Fitting a nanobody to a bacterial phytanoyl-CoA dioxygenase family protein

The surface this nanobody covers is a largely hydrophobic patch of strands, edged by loops, on a bacterial protein of the phytanoyl-CoA dioxygenase family. All structures and outcomes described here come from computation, and none has been measured.

Target sequence: MSQPEWFNKPPQTEHPTPPHQDNFYFNLTPPNVASIWLALDPVDEENGCLRYSPGSHHKGIRPHNRTSVLGFSQGIADYGPQDQANEVAVHLQPGDAVVHHGEVIHRADPNRSSQRHRRAFAMVFEGVSCRVDEEGRQRYQESLQSQHQNMGLETSAT

Starting nanobody: EVQLVESGGGVVQPGGSLRLSCAASGSVPSNYIDAWYRQAPGKQRELVALIAPDGSTVSADSVKGRFTISRVNAKDTVYLQMNSLRPEDTALYYCYMLQIYTGSVDLYWGQGTLVTVSS

Predicted structure:
Amino acid sequence: MSQPEWFNKPPQTEHPTPPHQDNFYFNLTPPNVASIWLALDPVDEENGCLRYSPGSHHKGIRPHNRTSVLGFSQGIADYGPQDQANEVAVHLQPGDAVVHHGEVIHRADPNRSSQRHRRAFAMVFEGVSCRVDEEGRQRYQESLQSQHQNMGLETSAT
Amino acid sequence: EVQLVESGGGVVQPGGSLRLSCAASGSVPSNYIDAWYRQAPGKQRELVALIAPDGSTVSADSVKGRFTISRVNAKDTVYLQMNSLRPEDTALYYCYMLQIYTGSVDLYWGQGTLVTVSS
């Protein structure tokens, strides 16, 4: 029930992680899903920390649309200044972990540091009663296919 | 709850080898991460090597090819084999375990074992 993933946001990485909710991609019901995010390096606002919207997991999934980078995650379509005003940046020491609910809104800064990596390890955990919401999965796949067609890409989302 | 106890540190000449051990006492779940971190005087604690629940590993670039993390699940023990030791490897080496449960995690650090590399 875990999908271990290693990643590194190296120095001078201009690509932020757009604001999103993990279960938009997982399509699990009930949404008893959590992610563990383990910091391997010191993490702060200079090198690409996470930002969370506290309590946002109580309000269901907001609409997402494509980012400017095809093949990258989709982001919350109507994320604006009020959302940004309510964010909490999370600073971590090496070995600290964050556990977040699969429907909490979060994003990550770019790594603007000159020499500091931001390496992390993540895993996804599902409740034993979780199942795939087939209608939600179909809606996501249809949205992804429309995105490819609008960009003139081949439609092979199978 | 677990307690982590490191052993195997000591004084060794450059080019030598040491094997660090970390024994976990207590209840260890089926999903957990083991790691070794180190801290030299005046420096920040840094990752040396990590082993994930699926057995995959990552190591710091400075130790790649010289240090190997391994785990013996039947003994609840993690090892760090350190070869071709250099003076810059001198540090206090900490065992780390992240225990993973549905919806939560528990973090544990050992007390550290000192490794000194000097002629």

Numbering runs sequentially along each chain and follows no antibody scheme. At the start, the binder's CDR2 lies against target Pro4, Trp6, Phe121 and Met123, while CDR3 reaches target Ile36, Gly95, Val99 and Phe125. Binder Ile33 in CDR1 also meets target Phe121, and the framework covers target Leu40, Pro42 and Pro94. Every swap is made in the binder, on the best design so far.

What does Asn31Glu + Leu50Pro + Leu107Pro do to the starting design?

Result: It is predicted to weaken binding greatly, and the starting design stays. Originally, binder Leu50 in CDR2 rests on target Trp6, Asn31 in CDR1 grazes target Phe125, and Leu107 in CDR3 skims target Gly95, Asp96 and Ala97. The candidate has no reliable placement, so its contacts cannot show which swap is responsible.

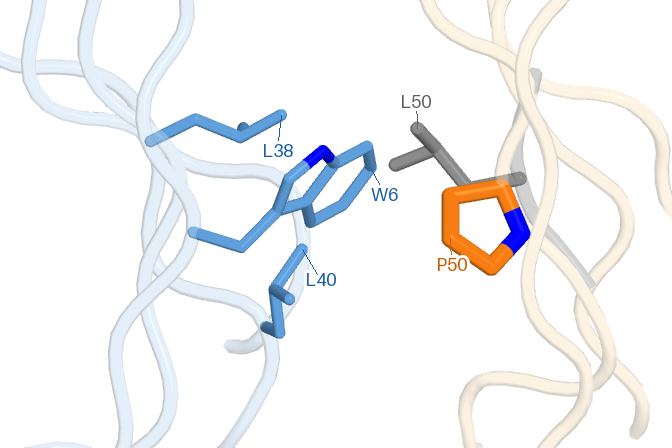
Leu50Pro, laid onto the earlier design's pose near target Trp6, Leu38 and Leu40, with the old side chain gray, the new one orange and target residues blue. Here and below, any dashes link polar atoms that lie close in one sampled model; some don't hold up in repeat predictions, and the text doesn't count them.

What about Leu50Pro + Leu107Pro alone?

Result: The pair is predicted to strengthen binding and is carried forward. Binder Pro50 keeps target Trp6 and adds Leu40, while Pro107 only brushes target Gly95. Elsewhere, binder Ile33 gains target Leu38, binder Leu47 gains target Arg119, and binder Tyr37 forms a hydrogen bond to the backbone of target Leu40. The compact prolines may let the binder settle closer, though neither can be credited separately. Asn31Glu is all that separates this candidate from the previous one, so it appears harmful in that setting.

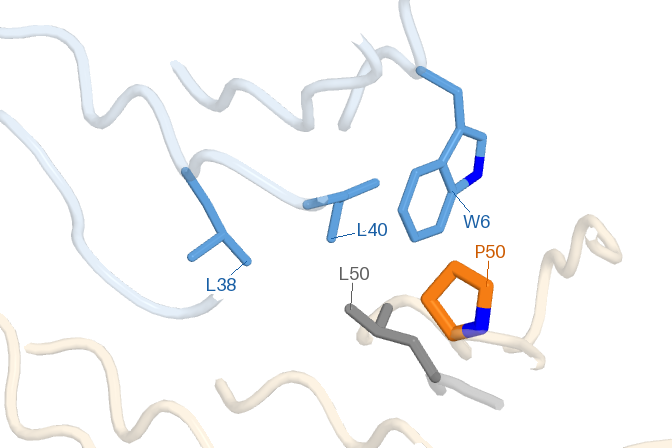
Leu50Pro beside target Trp6, Leu38 and Leu40.

How does Val58Phe in CDR2 fare?

Result: This swap is predicted to strengthen binding, and it joins both prolines in the best design so far. Binder Val58 reaches only target Trp6, whereas Phe58 also lies against target Leu40 and Arg119. A broad aromatic ring can cover both hydrophobic side chains and the flat end or carbon stalk of an arginine, which probably explains the gain.

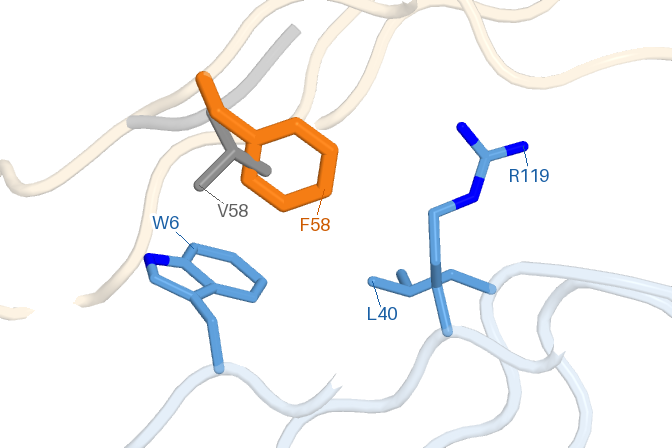
Val58Phe with target Trp6, Leu40 and Arg119.

What happens when Asn31Glu is made by itself?

Result: Predicted binding is about unchanged, and Asn31 stays. Binder Asn31, now resting on target Met1, gives way to a glutamate that just grazes target Met123. The contact with Met1 therefore seems dispensable. The contacts do not explain why glutamate is tolerated here but not earlier, although Phe58 may now steady the interface.

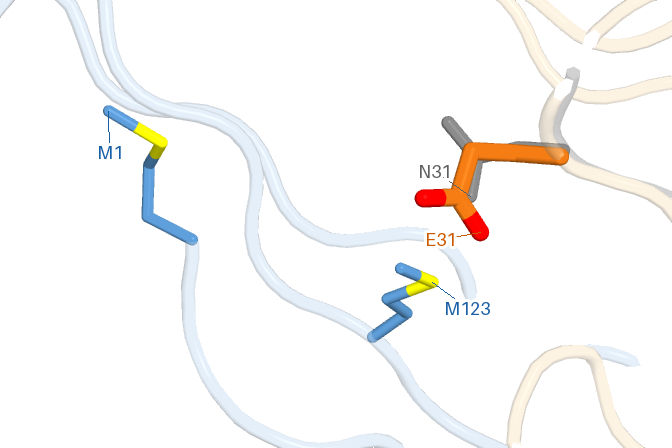
Asn31Glu with target Met1 and Met123.

What is the effect of Asn31Phe + Phe58Tyr?

Result: Together they are predicted to weaken binding, so neither is kept. Binder Phe31 meets target Met1 just as asparagine does. Tyr58 holds on to target Arg119 but loses Trp6 and Leu40, and binder Pro53 comes away from target Phe121. The added hydroxyl may shift the ring off its hydrophobic partners, but this pair does not isolate that effect.

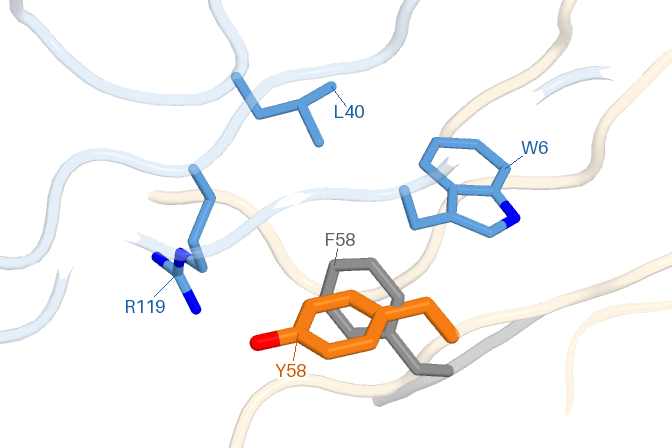
Phe58Tyr with target Trp6, Leu40 and Arg119.

How does Gly103Lys in CDR3 compare?

Result: It makes little difference to predicted binding and is not adopted. Binder Gly103 lightly touches target Val99, while the lysine finds no lasting partner. A long, charged side chain can presumably extend into solvent here at little cost.

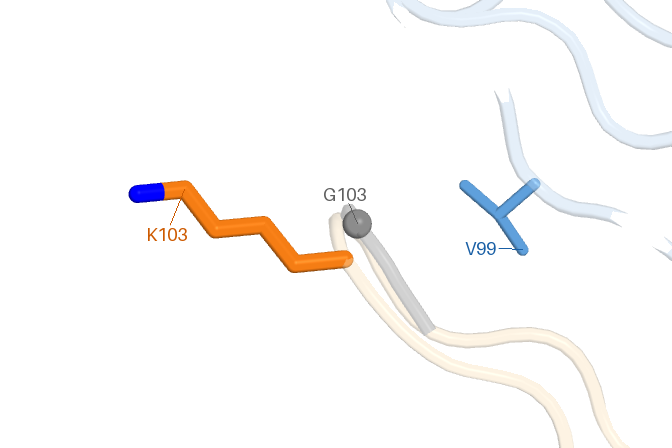
Gly103Lys near target Val99.

What follows from Phe58Asn?

Result: The change is predicted to weaken binding, and Phe58 remains. Binder Asn58 still meets target Trp6 but no longer reaches Leu40 or Arg119. Valine has the same limited reach, which suggests that this position pays off when one side chain spans the whole group.

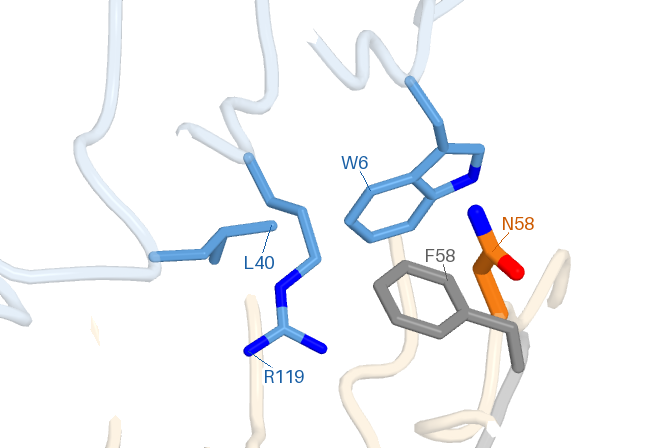
Phe58Asn with target Trp6, Leu40 and Arg119.

And Pro50Leu + Phe58Asn + Pro107Leu?

Result: This combination is predicted to weaken binding sharply and is set aside. Binder Leu50 and Asn58 each meet only target Trp6, and Leu107 again skims target Gly95, Asp96 and Ala97. Binder Ile33 loses target Leu38, binder Ala52 loses target Trp6, and the hydrogen bond from binder Tyr37 to target Leu40 disappears. The drop exceeds that of Phe58Asn alone, supporting the idea that one or both prolines help seat the neighboring residues.

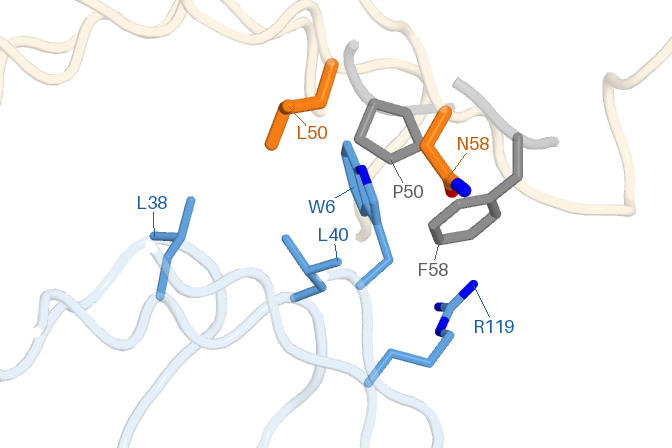
Phe58Asn and Pro50Leu with target Trp6, Leu38, Leu40 and Arg119.

What does Ser56Ile in CDR2 change?

Result: Predicted binding holds roughly level, so the best design so far keeps Ser56. The serine hydrogen-bonds to target Trp6. Isoleucine makes a hydrogen bond to that residue through its own backbone and adds nonpolar contact with it, but binder Ala52 loses target Phe121. The gain and the loss may simply offset each other.

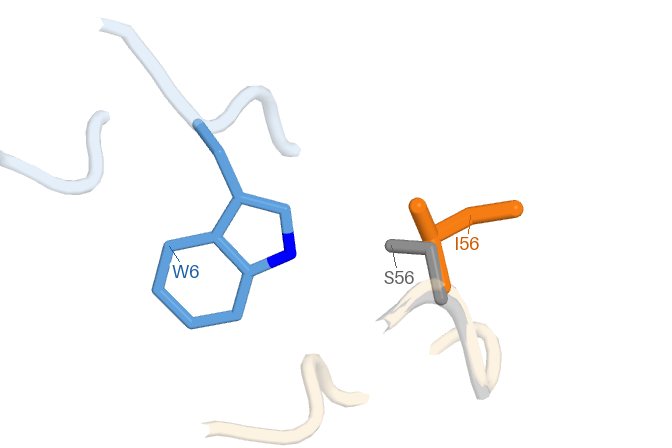
Ser56Ile beside target Trp6.

How does the design respond to Pro53Gly in CDR2?

Result: There is no clear shift in predicted binding, and Pro53 stays. The proline sits against target Phe121 and Met123, whereas glycine makes no persistent contact, and binder Ala52 also leaves Phe121. The contacts do not explain why this costs so little; that edge of the interface may contribute less than it appears to.

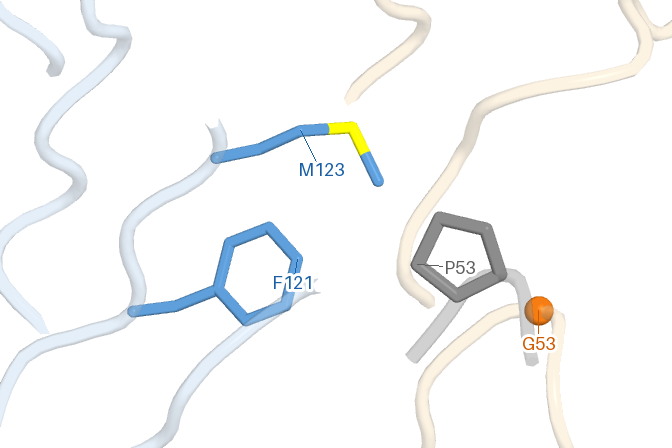
Pro53Gly with target Phe121 and Met123.

What about Ala52Leu, one position earlier?

Result: This single swap is predicted to weaken binding greatly and is dropped. Binder Ala52 touches target Trp6 and Phe121, but leucine keeps only Phe121. Although binder Ile100 gains target Met123, binder Ile33 loses target Leu38, and the hydrogen bonds from binder Tyr37 to target Leu40 and from binder Ser56 to target Trp6 both break. Leucine is probably too large for the space and pushes the surfaces out of register.

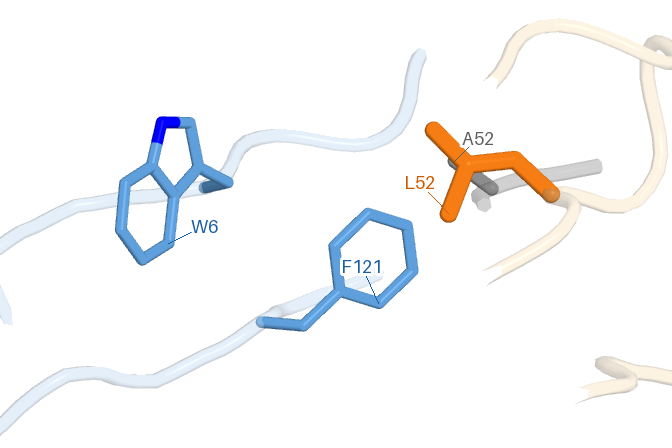
Ala52Leu with target Trp6 and Phe121.

What comes of Ile51Val + Asp54Lys + Gly103Lys?

Result: The set is predicted to strengthen binding, and all three swaps are carried forward. Binder Val51 grazes target Trp6, as isoleucine does. Position 54 trades aspartate's contact with target Pro4 for lysine's light touch on target Glu5, and Lys103 hydrogen-bonds to target Asn32. Target Glu5 also gains contact with binder Ala52 and a hydrogen bond with binder Ser56, while binder Pro53 loses target Met123.

Replacing a negative charge with a positive one near Glu5 plausibly helps, though no salt bridge is seen. Gly103Lys alone was neutral, so the gain seems to need at least one CDR2 swap, but no single swap can claim it.

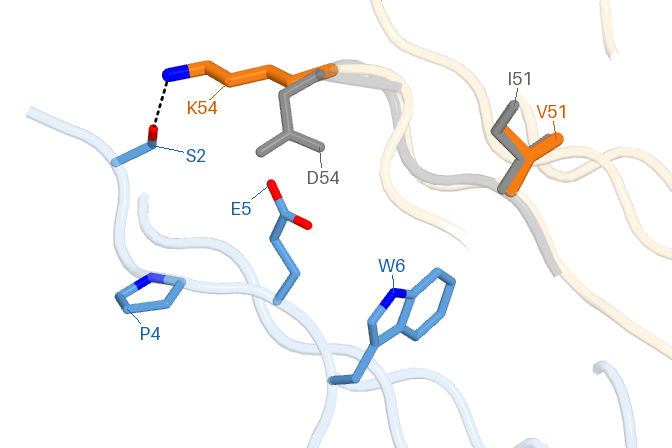
Asp54Lys and Ile51Val with target Ser2, Pro4, Glu5 and Trp6.

How does Ala52Tyr + Tyr96Gln + Lys103Gln fare?

Result: These swaps are predicted to weaken binding severely, and none is retained. Beforehand, binder Ala52 sits against target Glu5 and Trp6, and binder Lys103 bonds to target Asn32. Binder Tyr96 in CDR3 lies on target Leu38 and Gly95 and hydrogen-bonds to the Gly95 backbone. Afterward, no dependable pose emerges. Crowding at position 52 would fit the leucine result, but losing the Tyr96 ring or the lysine could also contribute.

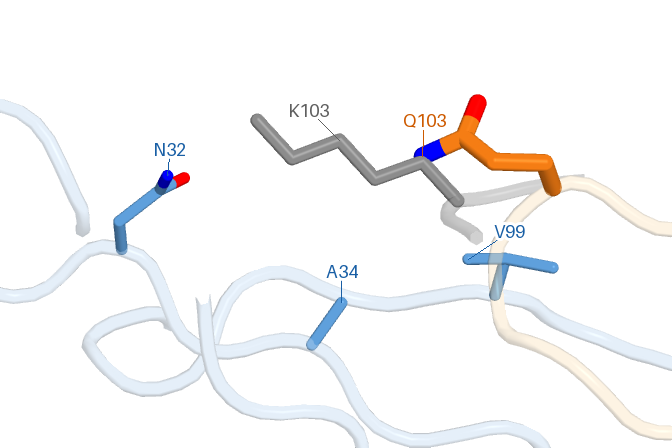
Lys103Gln, laid onto the earlier design's pose, with target Asn32, Ala34 and Val99.

What is the effect of Asp34Asn in CDR1?

Result: Binding is predicted to stay much the same, and Asp34 is left in place. Neither side chain at this binder position keeps a contact with the target, so removing the charge probably goes unfelt at the interface.

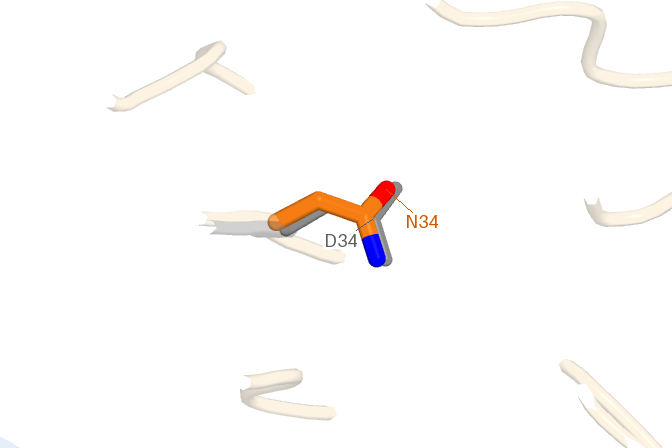
Asp34Asn, with no target residue close enough to be drawn.

What happens with Pro53Glu + Phe58Ile + Lys103Ser?

Result: The candidate is predicted to weaken binding by a wide margin and is discarded. It replaces binder Pro53 on target Phe121, binder Phe58 on target Trp6, Leu40 and Arg119, and binder Lys103 at target Asn32. The complex cannot be placed with confidence, so the new contacts are unknown. Losing the Phe58 ring is a likely factor given the earlier candidates, and a charge beside Phe121 may add to the cost.

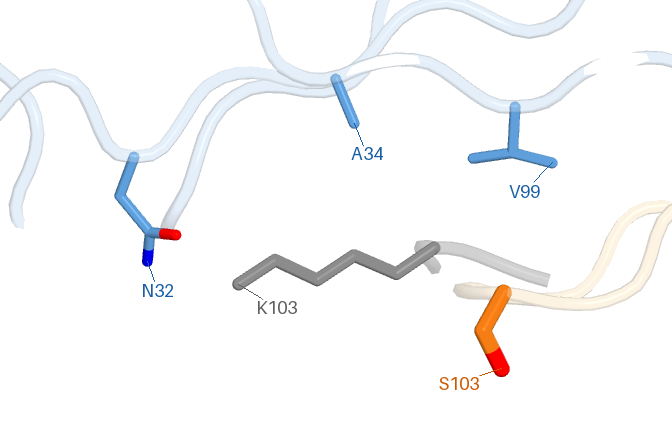
Lys103Ser, laid onto the earlier design's pose, with target Asn32, Ala34 and Val99.

What does Tyr32Arg in CDR1 do?

Result: It leaves predicted binding about where it was and is not taken up. Neither tyrosine nor arginine at binder position 32 engages the target steadily. Binder Ala52 loses target Glu5 and binder Val105 loses target Val99, apparently at little cost.

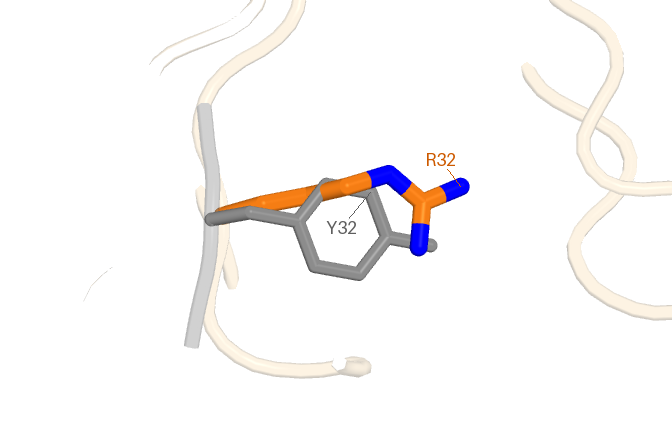
Tyr32Arg, with no target residue near enough to be drawn.

The best design overall carries Leu50Pro + Ile51Val + Asp54Lys + Val58Phe + Gly103Lys + Leu107Pro. It is predicted to bind far more strongly than the starting nanobody, and its interface is modelled with confidence.

Final nanobody: EVQLVESGGGVVQPGGSLRLSCAASGSVPSNYIDAWYRQAPGKQRELVAPVAPKGSTFSADSVKGRFTISRVNAKDTVYLQMNSLRPEDTALYYCYMLQIYTKSVDPYWGQGTLVTVSS

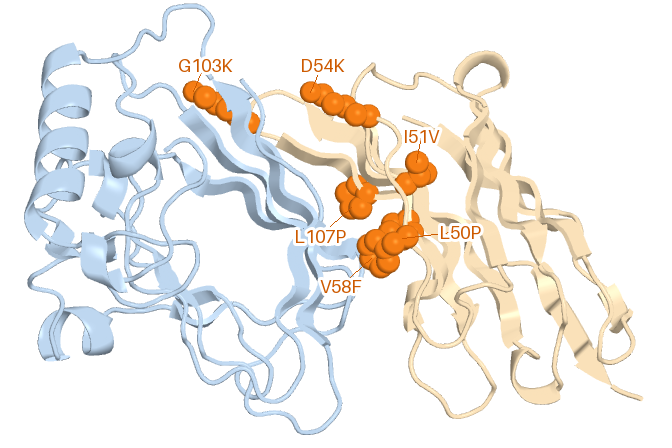
The whole final complex, with the target pale blue, the binder pale orange and side chains that differ from the start as orange spheres.

For this target, the predictions favor a close hydrophobic fit around its Trp6, Leu38 and Leu40. On the binder, that means phenylalanine at 58 to span target Trp6, Leu40 and Arg119, a small alanine at 52, and prolines at 50 and 107, which were tested only together. Binder Ile33, Leu47, Leu98, Ile100 and Val105 cover the remaining nonpolar surface, while Tyr37 and Tyr96 hydrogen-bond to the target backbone, although none of these was tested singly.

At the rim, the predictions favor lysines at binder positions 54 and 103, near target Glu5 and Asn32, as a set with Val51. Binder positions 32, 34, 53 and 56 tolerate the single swaps tried, and tolerance at 31 depends on the background. The changes they disfavor most clearly are added bulk at 52, a small side chain at 58, and a return to leucine at both 50 and 107.